Target, ribosome-binding factor A (RbfA), a bacterial protein that helps the small ribosomal subunit mature: MPKSYRKERLNELFWQEINSIVLYELSDPRVVDVGVTTVNVAPDLATARVFITPLYSDVDIKSVLKGLNAAQGYIRSQLARRIKIRHIPELVFKIDNIYLEAQRVDAILDALPSTDQTLSPEGEEGSIRV

Starting binder, an antibody Fv with heavy and light variable domains: VH: EVQLVESGGGLVQPGGSLRLSCAASGFTISSYYIHWVRQAPGKGLEWVAAIYTRRGATYYADSVKGRFTISADTSKNTAYLQMNSLRAEDTAVYYCSRSDKYSGIDVWGQGTLVTVSS VL: DIQMTQSPSSLSASVGDRVTITCRASQDIDDVLAWYQQKPGKAPKLLIYSADTLQSGVPSRFSGSRSGTDFTLTISSLQPEDFATYYCQQYFVFPFTFGQGTKVEIK

Modelled complex:
Amino acid sequence: MPKSYRKERLNELFWQEINSIVLYELSDPRVVDVGVTTVNVAPDLATARVFITPLYSDVDIKSVLKGLNAAQGYIRSQLARRIKIRHIPELVFKIDNIYLEAQRVDAILDALPSTDQTLSPEGEEGSIRV
Amino acid sequence: EVQLVESGGGLVQPGGSLRLSCAASGFTISSYYIHWVRQAPGKGLEWVAAIYTRRGATYYADSVKGRFTISADTSKNTAYLQMNSLRAEDTAVYYCSRSDKYSGIDVWGQGTLVTVSS
Amino acid sequence: DIQMTQSPSSLSASVGDRVTITCRASQDIDDVLAWYQQKPGKAPKLLIYSADTLQSGVPSRFSGSRSGTDFTLTISSLQPEDFATYYCQQYFVFPFTFGQGTKVEIK
Repeated sequence: MPKSYRKERLNELFWQEINSIVLYELSDPRVVDVGVTTVNVAPDLATARVFITPLYSDVDIKSVLKGLNAAQGYIRSQLARRIKIRHIPELVFKIDNIYLEAQRVDAILDALPSTDQTLSPEGEEGSIRV
Repeated sequence: EVQLVESGGGLVQPGGSLRLSCAASGFTISSYYIHWVRQAPGKGLEWVAAIYTRRGATYYADSVKGRFTISADTSKNTAYLQMNSLRAEDTAVYYCSRSDKYSGIDVWGQGTLVTVSS
Repeated sequence: DIQMTQSPSSLSASVGDRVTITCRASQDIDDVLAWYQQKPGKAPKLLIYSADTLQSGVPSRFSGSRSGTDFTLTISSLQPEDFATYYCQQYFVFPFTFGQGTKVEIK
């Protein structure tokens, strides 16, 4: 179905951009070490459900949603620069269920930049590959 | 006691290079952002760079992108700032610092002076 | 980038005075703002984080408040050890940005 194909492409695009913003642009301590597992954009583009998972066991889940909601304006502003659609949906953040969490966390961690991209050469400067 | 100690500052000519070190004790750097913040003589504070080793993420101020590189060696609990193509306006005291999940920059080193002068 | 505009750049005050320093963010940063104190020749010291929460060991005469994108540091009764330069700083998004500082001097 052409409609469902376009929805899947839009969900993936939003996922890529929102996950990038959350991981690499936000510095609010409440949202450190969280990732976006899936995005579901409503057909009318009024809302997008954004499912969030902690990447580590020490993440304070209560503060995550508060921090993400505080960042909604910033995230939507950045999306408007990156995704050419007439209206950026309101973001509705939800904590992802744990049932599939391990696979999704692994996928998010695999998408993070390698420590090889930092200037921590072998020898005296050490390495951050750990 | 939580502590950060900077070293490696000194006098260097324009276009030169210098590497700063920041040794951490009393905590493990892998769970924190480690920052470099500089202050030119008589001027205010300017954030320079950050590293978060847990995710391998690095961040730079526009004024230093392409010239400075932040790195870390978690086995030595030490962060570094490699400064290349130095300019007179890079003259400052460079502070190493950290931030955690609950506050801004809660621990600062004593600073190390970098002077870029011919 | 988020600009932090701090005022005044300097002020003169006497011991016991109430001192107010303001800082405005160029866009919404929620309460993700810190205040620092710096004395000559020393590293900055965190006073307040999350706009209004005192760091451990900071005297209760220091307080912070927020109204929208306007933030205020107040010293209720200035003490001799409070003569210093004060900075606000947003940590909502990278790059971190500081206000230009407010020097508090003896009248």

Residues are numbered sequentially along each chain, so these are not standard antibody numbers. Every structure here was modelled, and every verdict on binding came from computed interface scores, not from an experiment.

The site was a helix end (Leu23, Tyr24, Glu25) running into a loop (Leu26 to Arg30, then Val32 and Asp33), flanked by a second helix (Ala70, Ala71, Tyr74) and a loop carrying Tyr56 and Asp58. It mixed greasy patches with acidic spots. In the starting model, the heavy chain covered the acidic side: heavy Arg54 paired with target Asp33 and Asp58, heavy Arg55 with Asp33, and heavy Lys101 with Asp58. The light chain's third loop, residues 91 to 96, lay along target residues 25 to 29 and reached the second helix, while light Asp30 paired with target Arg30.

## Heavy tyrosine 59 to phenylalanine

Heavy Tyr59 sits in the second heavy-chain loop, where it packed against target Tyr24. The mutation removes only its hydroxyl group.

With phenylalanine 59 in place, the binder was predicted to underperform the starting design by a wide margin, so tyrosine stayed. The modelled pose shifted and Phe59 held no steady contact with the target. Heavy Arg55 lost its salt bridge with Asp33, and heavy Ala57 came away from Tyr24. Heavy Tyr33 swapped its packing on Val32 for contacts with Pro29, which evidently didn't compensate. The missing hydroxyl probably mattered, though the starting contacts showed no hydrogen bond from it, so they don't fully explain the drop.

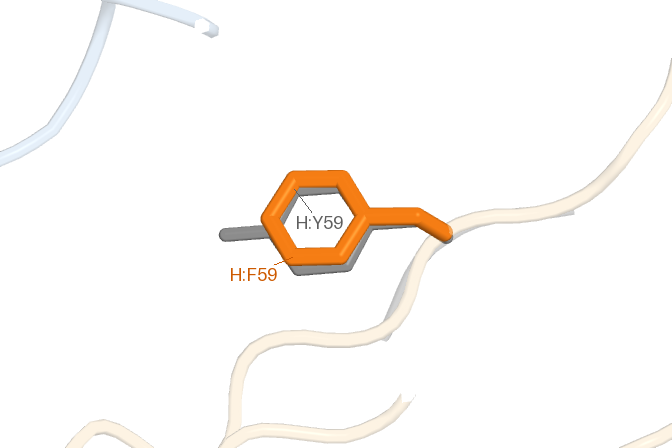
Close-up of heavy tyrosine 59 to phenylalanine, with the old binder laid onto the new pose, the old side chain in gray and the new one in orange; no target residue (blue in these close-ups) is close enough to be drawn. These views use one predicted model apiece and draw its polar contacts as dashes; a bond that most other predictions lack is treated as absent in the text.

## Light phenylalanine 96 to leucine

Light Phe96 closes the third light-chain loop, and its ring packed on target Ser27. Leucine is still greasy, but smaller and not aromatic.

It seemed, by prediction, that the leucine 96 variant bound the target more strongly than the starting design, and it became the best design so far. Leu96 itself made only slight contact with Ser27. The pose shifted, and the neighboring light Phe94 now also packed on target Leu26. A plausible reading is that a large aromatic ring was of little use beside a small polar serine.

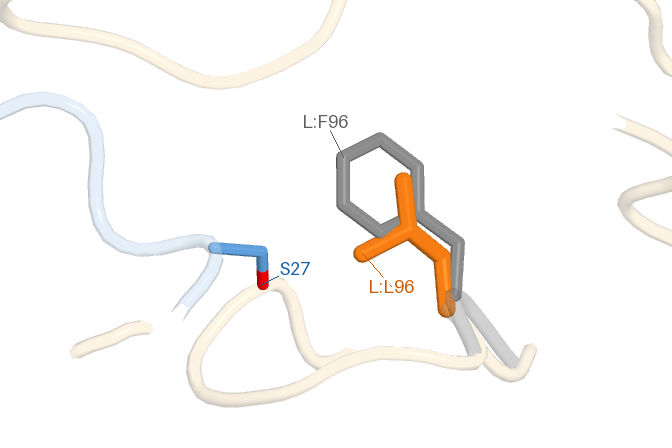
Close-up of light phenylalanine 96 to leucine, with target Ser27 drawn.

## Light phenylalanine 94 to serine

In the best design so far, light Phe94 packed on target Leu26 and Ser27, and its backbone hydrogen-bonded with the backbone of Glu25. Serine swaps the big ring for a small polar group.

When serine 94 was applied, contact with the target was expected to weaken greatly, and the mutation was dropped. Ser94 only grazed Ser27, and the hydrogen bond with Glu25 was gone. The pose moved too: light Tyr91 and Phe92 each lost a backbone hydrogen bond to Ser27, and heavy Tyr59 lost its bond to the backbone of Leu23. The likely cause is that serine is too small and polar to replace the greasy packing on Leu26.

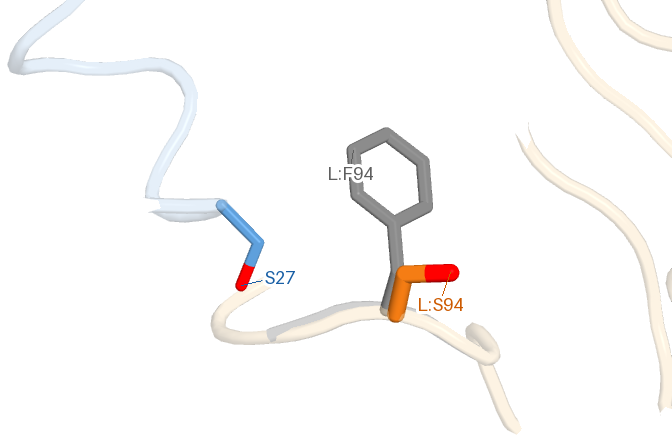
Close-up of light phenylalanine 94 to serine, with the old binder laid onto the new pose and target Ser27 drawn.

## Light phenylalanine 94 to leucine

The same position was tried with a greasy replacement. The residue at stake was again Phe94, with its packing on Leu26 and Ser27 and its backbone bond with Glu25.

Leucine 94 was a large predicted loss for binding, and phenylalanine was kept. The model didn't settle on a reliable pose, so no new contacts can be described. Since leucine is also hydrophobic, greasiness alone was apparently not enough here; the size or aromatic character of phenylalanine probably counted.

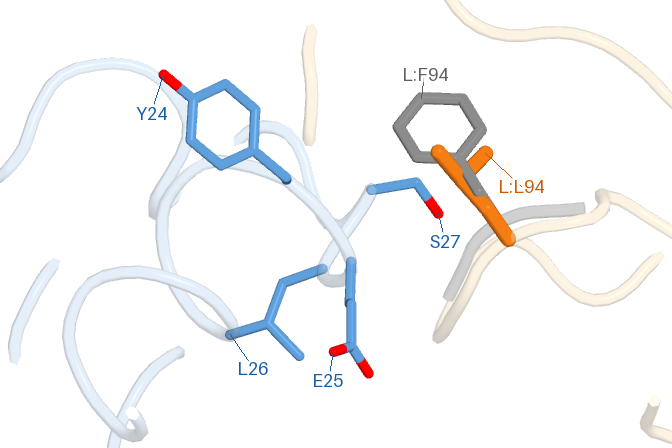
Close-up of light phenylalanine 94 to leucine, with the variant laid onto the earlier design's pose and target Tyr24, Glu25, Leu26 and Ser27 drawn.

## Light tyrosine 91 to glutamate

Light Tyr91 starts the same loop. Its side chain packed on target Pro29, while its backbone hydrogen-bonded to Ser27 and with the backbone of Asp28. Glutamate replaces the aromatic ring with a negative charge.

With glutamate 91 in place, the binder was predicted to underperform the best design so far by a wide margin, and it was not carried forward. Again no dependable pose emerged. An acid offers little to a proline, and target Asp28 close by is also negative, so both lost packing and charge repulsion are reasonable suspects.

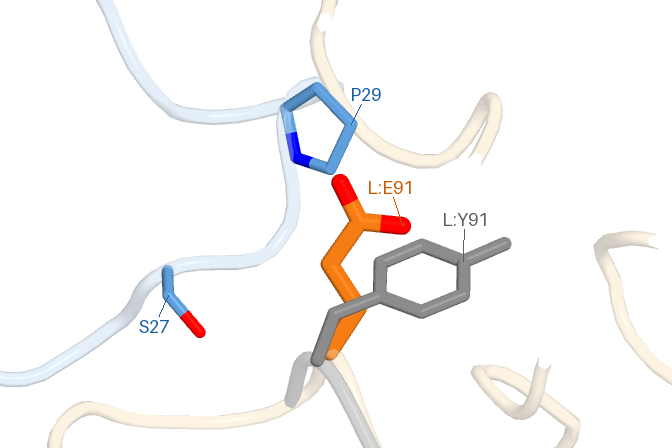
Close-up of light tyrosine 91 to glutamate, with the variant laid onto the earlier design's pose and target Ser27 and Pro29 drawn.

## Light valine 32 to glutamate

Light Val32, in the first light-chain loop, packed on target Asp28. The mutation put a longer, negatively charged side chain there.

It seemed, by prediction, that the glutamate 32 variant bound the target far less strongly than the best design so far, so valine remained. The model gave no trustworthy placement for the new residue. The simplest inference is that one acid was set against another.

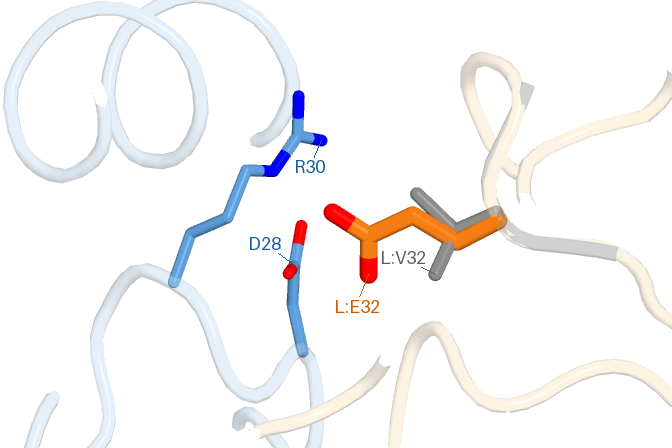
Close-up of light valine 32 to glutamate, with the variant laid onto the earlier design's pose and target Asp28 and Arg30 drawn.

## Light tyrosine 91 to phenylalanine

This candidate returned to light Tyr91, which packed on Pro29 and held Ser27 and Asp28 through its backbone. Phenylalanine keeps the ring and loses the hydroxyl.

When phenylalanine 91 was applied, contact with the target was predicted to weaken greatly, and tyrosine stayed. The backbone hydrogen bonds to Ser27 and Asp28 survived, but the packing on Pro29 did not. The pose shifted, and heavy Thr74 picked up a hydrogen bond to target Asp116. The hydroxyl seemed to matter, yet no hydrogen bond from it had been seen, so the contacts leave the size of the loss partly unexplained.

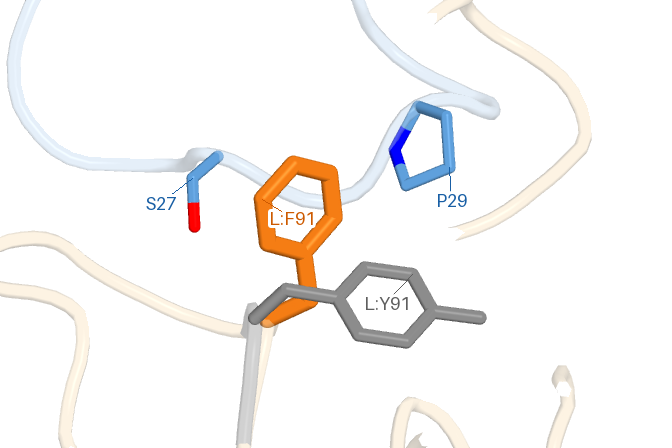
Close-up of light tyrosine 91 to phenylalanine, with the old binder laid onto the new pose and target Ser27 and Pro29 drawn.

## Heavy arginine 54 to tyrosine with heavy arginine 55 to tyrosine

Both arginines sit in the second heavy-chain loop. Arg54 paired with Asp33 and Asp58, packed on Tyr56, and made a backbone hydrogen bond to it. Arg55 packed on Leu23 and its side chain hydrogen-bonded to that residue's backbone.

The double mutation was a large predicted loss for binding, and both arginines were retained. Tyr54 still packed on Tyr56, and Tyr55 moved onto Leu112, but the salt bridges were gone. Heavy Tyr52 also lost its packing on Asp33. Tyrosine carries no positive charge to satisfy the two aspartates, which probably hurt, though this pair can't show how much each position contributed.

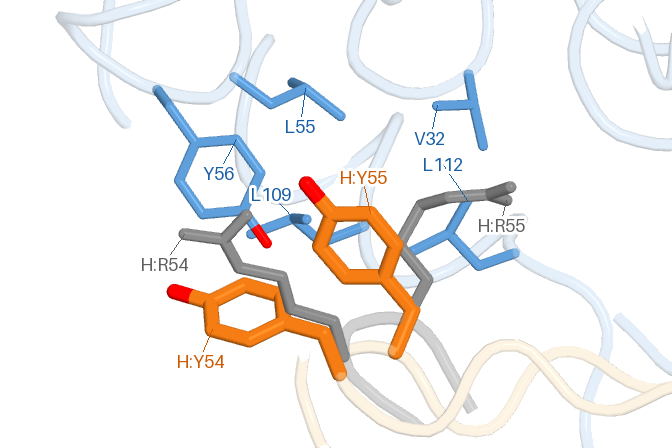
Close-up of heavy arginine 54 to tyrosine and heavy arginine 55 to tyrosine, with the old binder laid onto the new pose and target Val32, Leu55, Tyr56, Leu109 and Leu112 drawn.

## Heavy tyrosine 52 to asparagine

Heavy Tyr52 packed on target Val32 and Asp33 and hydrogen-bonded to Asp33. Asparagine is much smaller but still polar.

With asparagine 52 in place, the binder was predicted to outbind the best design so far, and it took over that role. Asn52 kept the hydrogen bond to Asp33 and gave up the packing. The pose shifted, and heavy Arg55 lost its packing on Leu23. On paper that is fewer contacts, so they don't account for the gain; at most, they suggest that a compact polar group was sufficient beside Asp33.

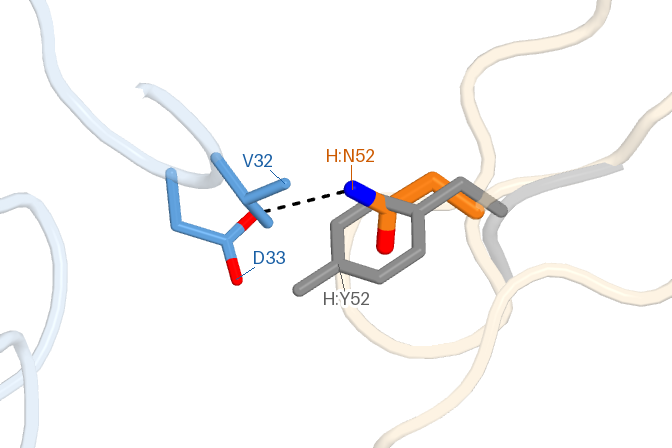
Close-up of heavy tyrosine 52 to asparagine, with target Val32 and Asp33 drawn.

## Light phenylalanine 92 to tryptophan

Light Phe92 packed on target Ala70 and Ala71 in the second helix, and its backbone hydrogen-bonded with Ser27 and Asp28. Tryptophan is aromatic too, but bulkier.

It seemed, by prediction, that the tryptophan 92 variant bound the target far less strongly than the best design so far, so phenylalanine stayed. The pose was too uncertain to read contacts from. The extra bulk was probably more than this spot could take.

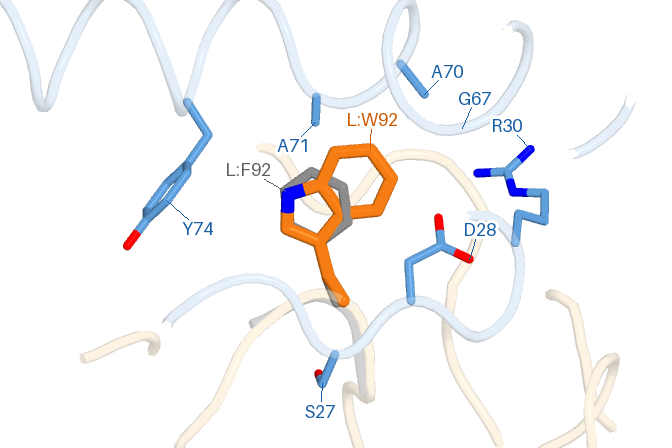
Close-up of light phenylalanine 92 to tryptophan, with the variant laid onto the earlier design's pose and target Ser27, Asp28, Arg30, Gly67, Ala70, Ala71 and Tyr74 drawn.

## Light phenylalanine 92 to leucine with light valine 93 to aspartate

Here Phe92, with the contacts just described, changed together with its neighbor. Light Val93 packed on target Leu26 and Tyr74 and made a backbone hydrogen bond to Ser27.

When both mutations were applied, contact with the target was expected to weaken greatly, and neither was kept. No reliable pose was found for either residue. A charged aspartate facing Leu26 and Tyr74 is an obvious suspect, but the leucine may have contributed, and this candidate can't separate them.

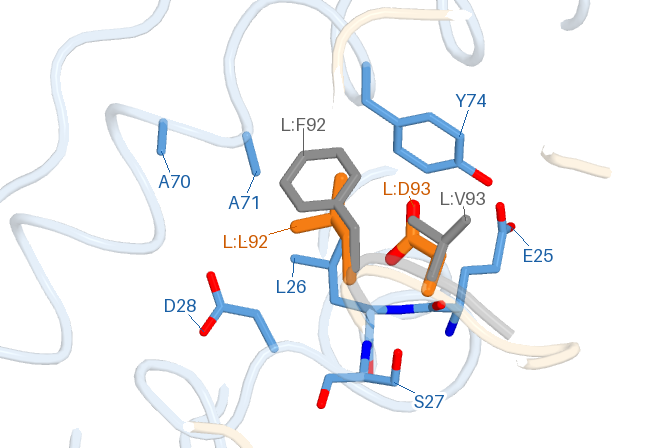
Close-up of light phenylalanine 92 to leucine and light valine 93 to aspartate, with the variant laid onto the earlier design's pose and target Glu25, Leu26, Ser27, Asp28, Ala70, Ala71 and Tyr74 drawn.

## Heavy arginine 55 to asparagine with heavy alanine 57 to leucine

In the best design so far, heavy Arg55 had a salt bridge with Asp33 and a side-chain hydrogen bond to the backbone of Leu23. Heavy Ala57 only just reached Tyr24.

The double mutation was a predicted gain for binding, and this became the best design so far. Asn55 sat loosely near Asp33, Tyr56 and Ile128, while Leu57 packed on both Leu23 and Tyr24, in a shifted pose. The new greasy contact may have outweighed the lost salt bridge, but the two mutations were never tested apart.

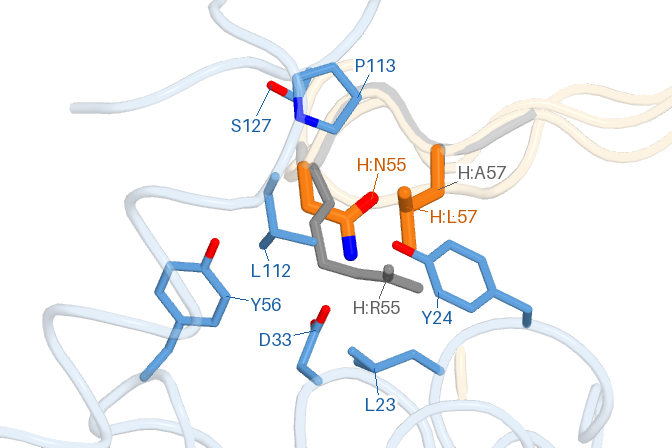
Close-up of heavy arginine 55 to asparagine and heavy alanine 57 to leucine, with the old binder laid onto the new pose and target Leu23, Tyr24, Asp33, Tyr56, Leu112, Pro113 and Ser127 drawn.

## Light valine 93 to isoleucine

Light Val93 still packed on Leu26 and Tyr74, with its backbone hydrogen bond to Ser27. Isoleucine is slightly larger and equally greasy.

With isoleucine 93 in place, the binder was predicted to roughly match the best design so far, so valine was left in. Ile93 reproduced all the same contacts, consistent with two similar side chains doing the same job.

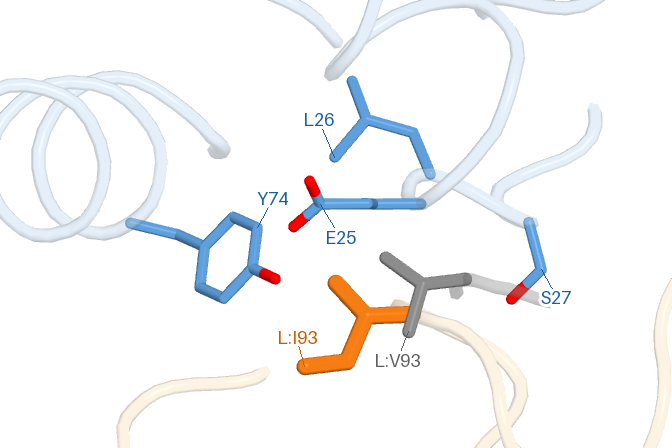
Close-up of light valine 93 to isoleucine, with target Glu25, Leu26, Ser27 and Tyr74 drawn.

## Heavy arginine 54 to asparagine

Heavy Arg54 still paired with Asp33 and Asp58 and packed on Tyr56. Asparagine is shorter and uncharged.

It seemed, by prediction, that the asparagine 54 variant bound the target less strongly than the best design so far, and arginine was kept. Asn54 made a hydrogen bond to Asp33, but both salt bridges and the packing on Tyr56 disappeared. One hydrogen bond probably couldn't replace a positive charge shared between two acids.

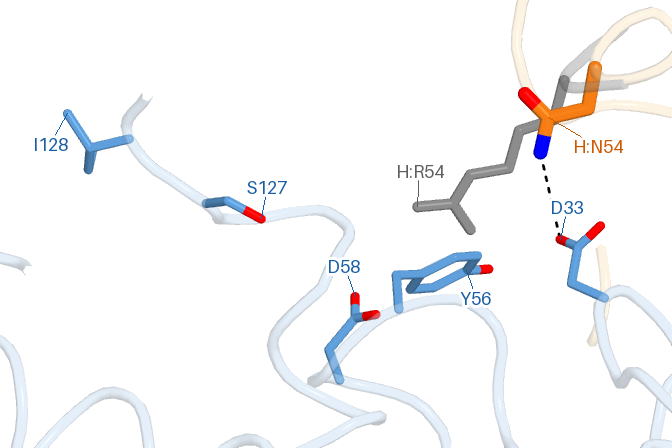
Close-up of heavy arginine 54 to asparagine, with target Asp33, Tyr56, Asp58, Ser127 and Ile128 drawn.

## The final design

The overall best was the candidate carrying heavy Asn52, Asn55 and Leu57 and light Leu96, predicted to bind far more strongly than the starting design: VH: EVQLVESGGGLVQPGGSLRLSCAASGFTISSYYIHWVRQAPGKGLEWVAAINTRNGLTYYADSVKGRFTISADTSKNTAYLQMNSLRAEDTAVYYCSRSDKYSGIDVWGQGTLVTVSS VL: DIQMTQSPSSLSASVGDRVTITCRASQDIDDVLAWYQQKPGKAPKLLIYSADTLQSGVPSRFSGSRSGTDFTLTISSLQPEDFATYYCQQYFVFPLTFGQGTKVEIK

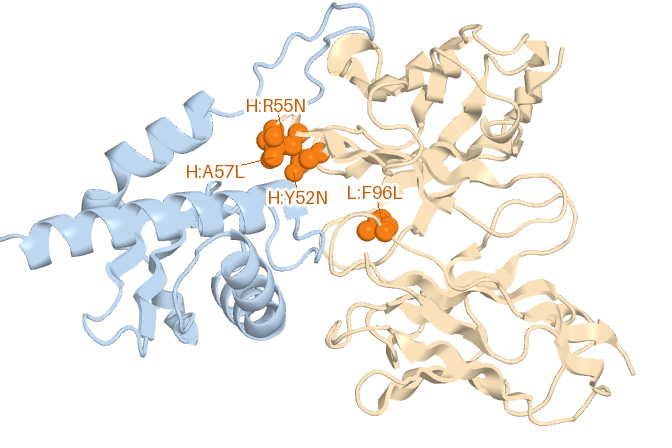
The whole final complex, with the target in pale blue, the binder in pale orange, and the side chains that differ from the start as orange spheres.

## What this target wants from a binder

The predictions favored a light-chain third loop that lies along target residues 25 to 29 and keeps its aromatics: tyrosine at 91 over Pro29, and phenylalanine at 92 and 94. Tyrosine 91 tolerated neither an acid nor the loss of its hydroxyl. Phenylalanine 92 did not accept tryptophan, and leucine there was tried only alongside another mutation. Phenylalanine 94 could not be swapped for serine or leucine. Position 93 wanted a branched greasy side chain, valine or isoleucine, against Leu26 and Tyr74; aspartate looked poor, but only in a pair. At 96, leucine was favored over phenylalanine.

On the heavy chain, arginine 54 was the charge to protect, because it answered both Asp33 and Asp58. Asparagine was favored over tyrosine at 52. Tyrosine 59 was worth keeping; in the final model it hydrogen-bonded to the backbone of Leu23 and packed on Tyr24. Leucine 57 looked useful against the same two residues, and arginine 55 seemed dispensable, though those two changes were only seen together.

Above all, the predictions advised against placing acids near Asp28, as glutamate at light 32 or 91 did. Heavy Tyr33, heavy Lys101 and light Asp30 also made contacts in the final model, but they were never varied, so their importance remains open.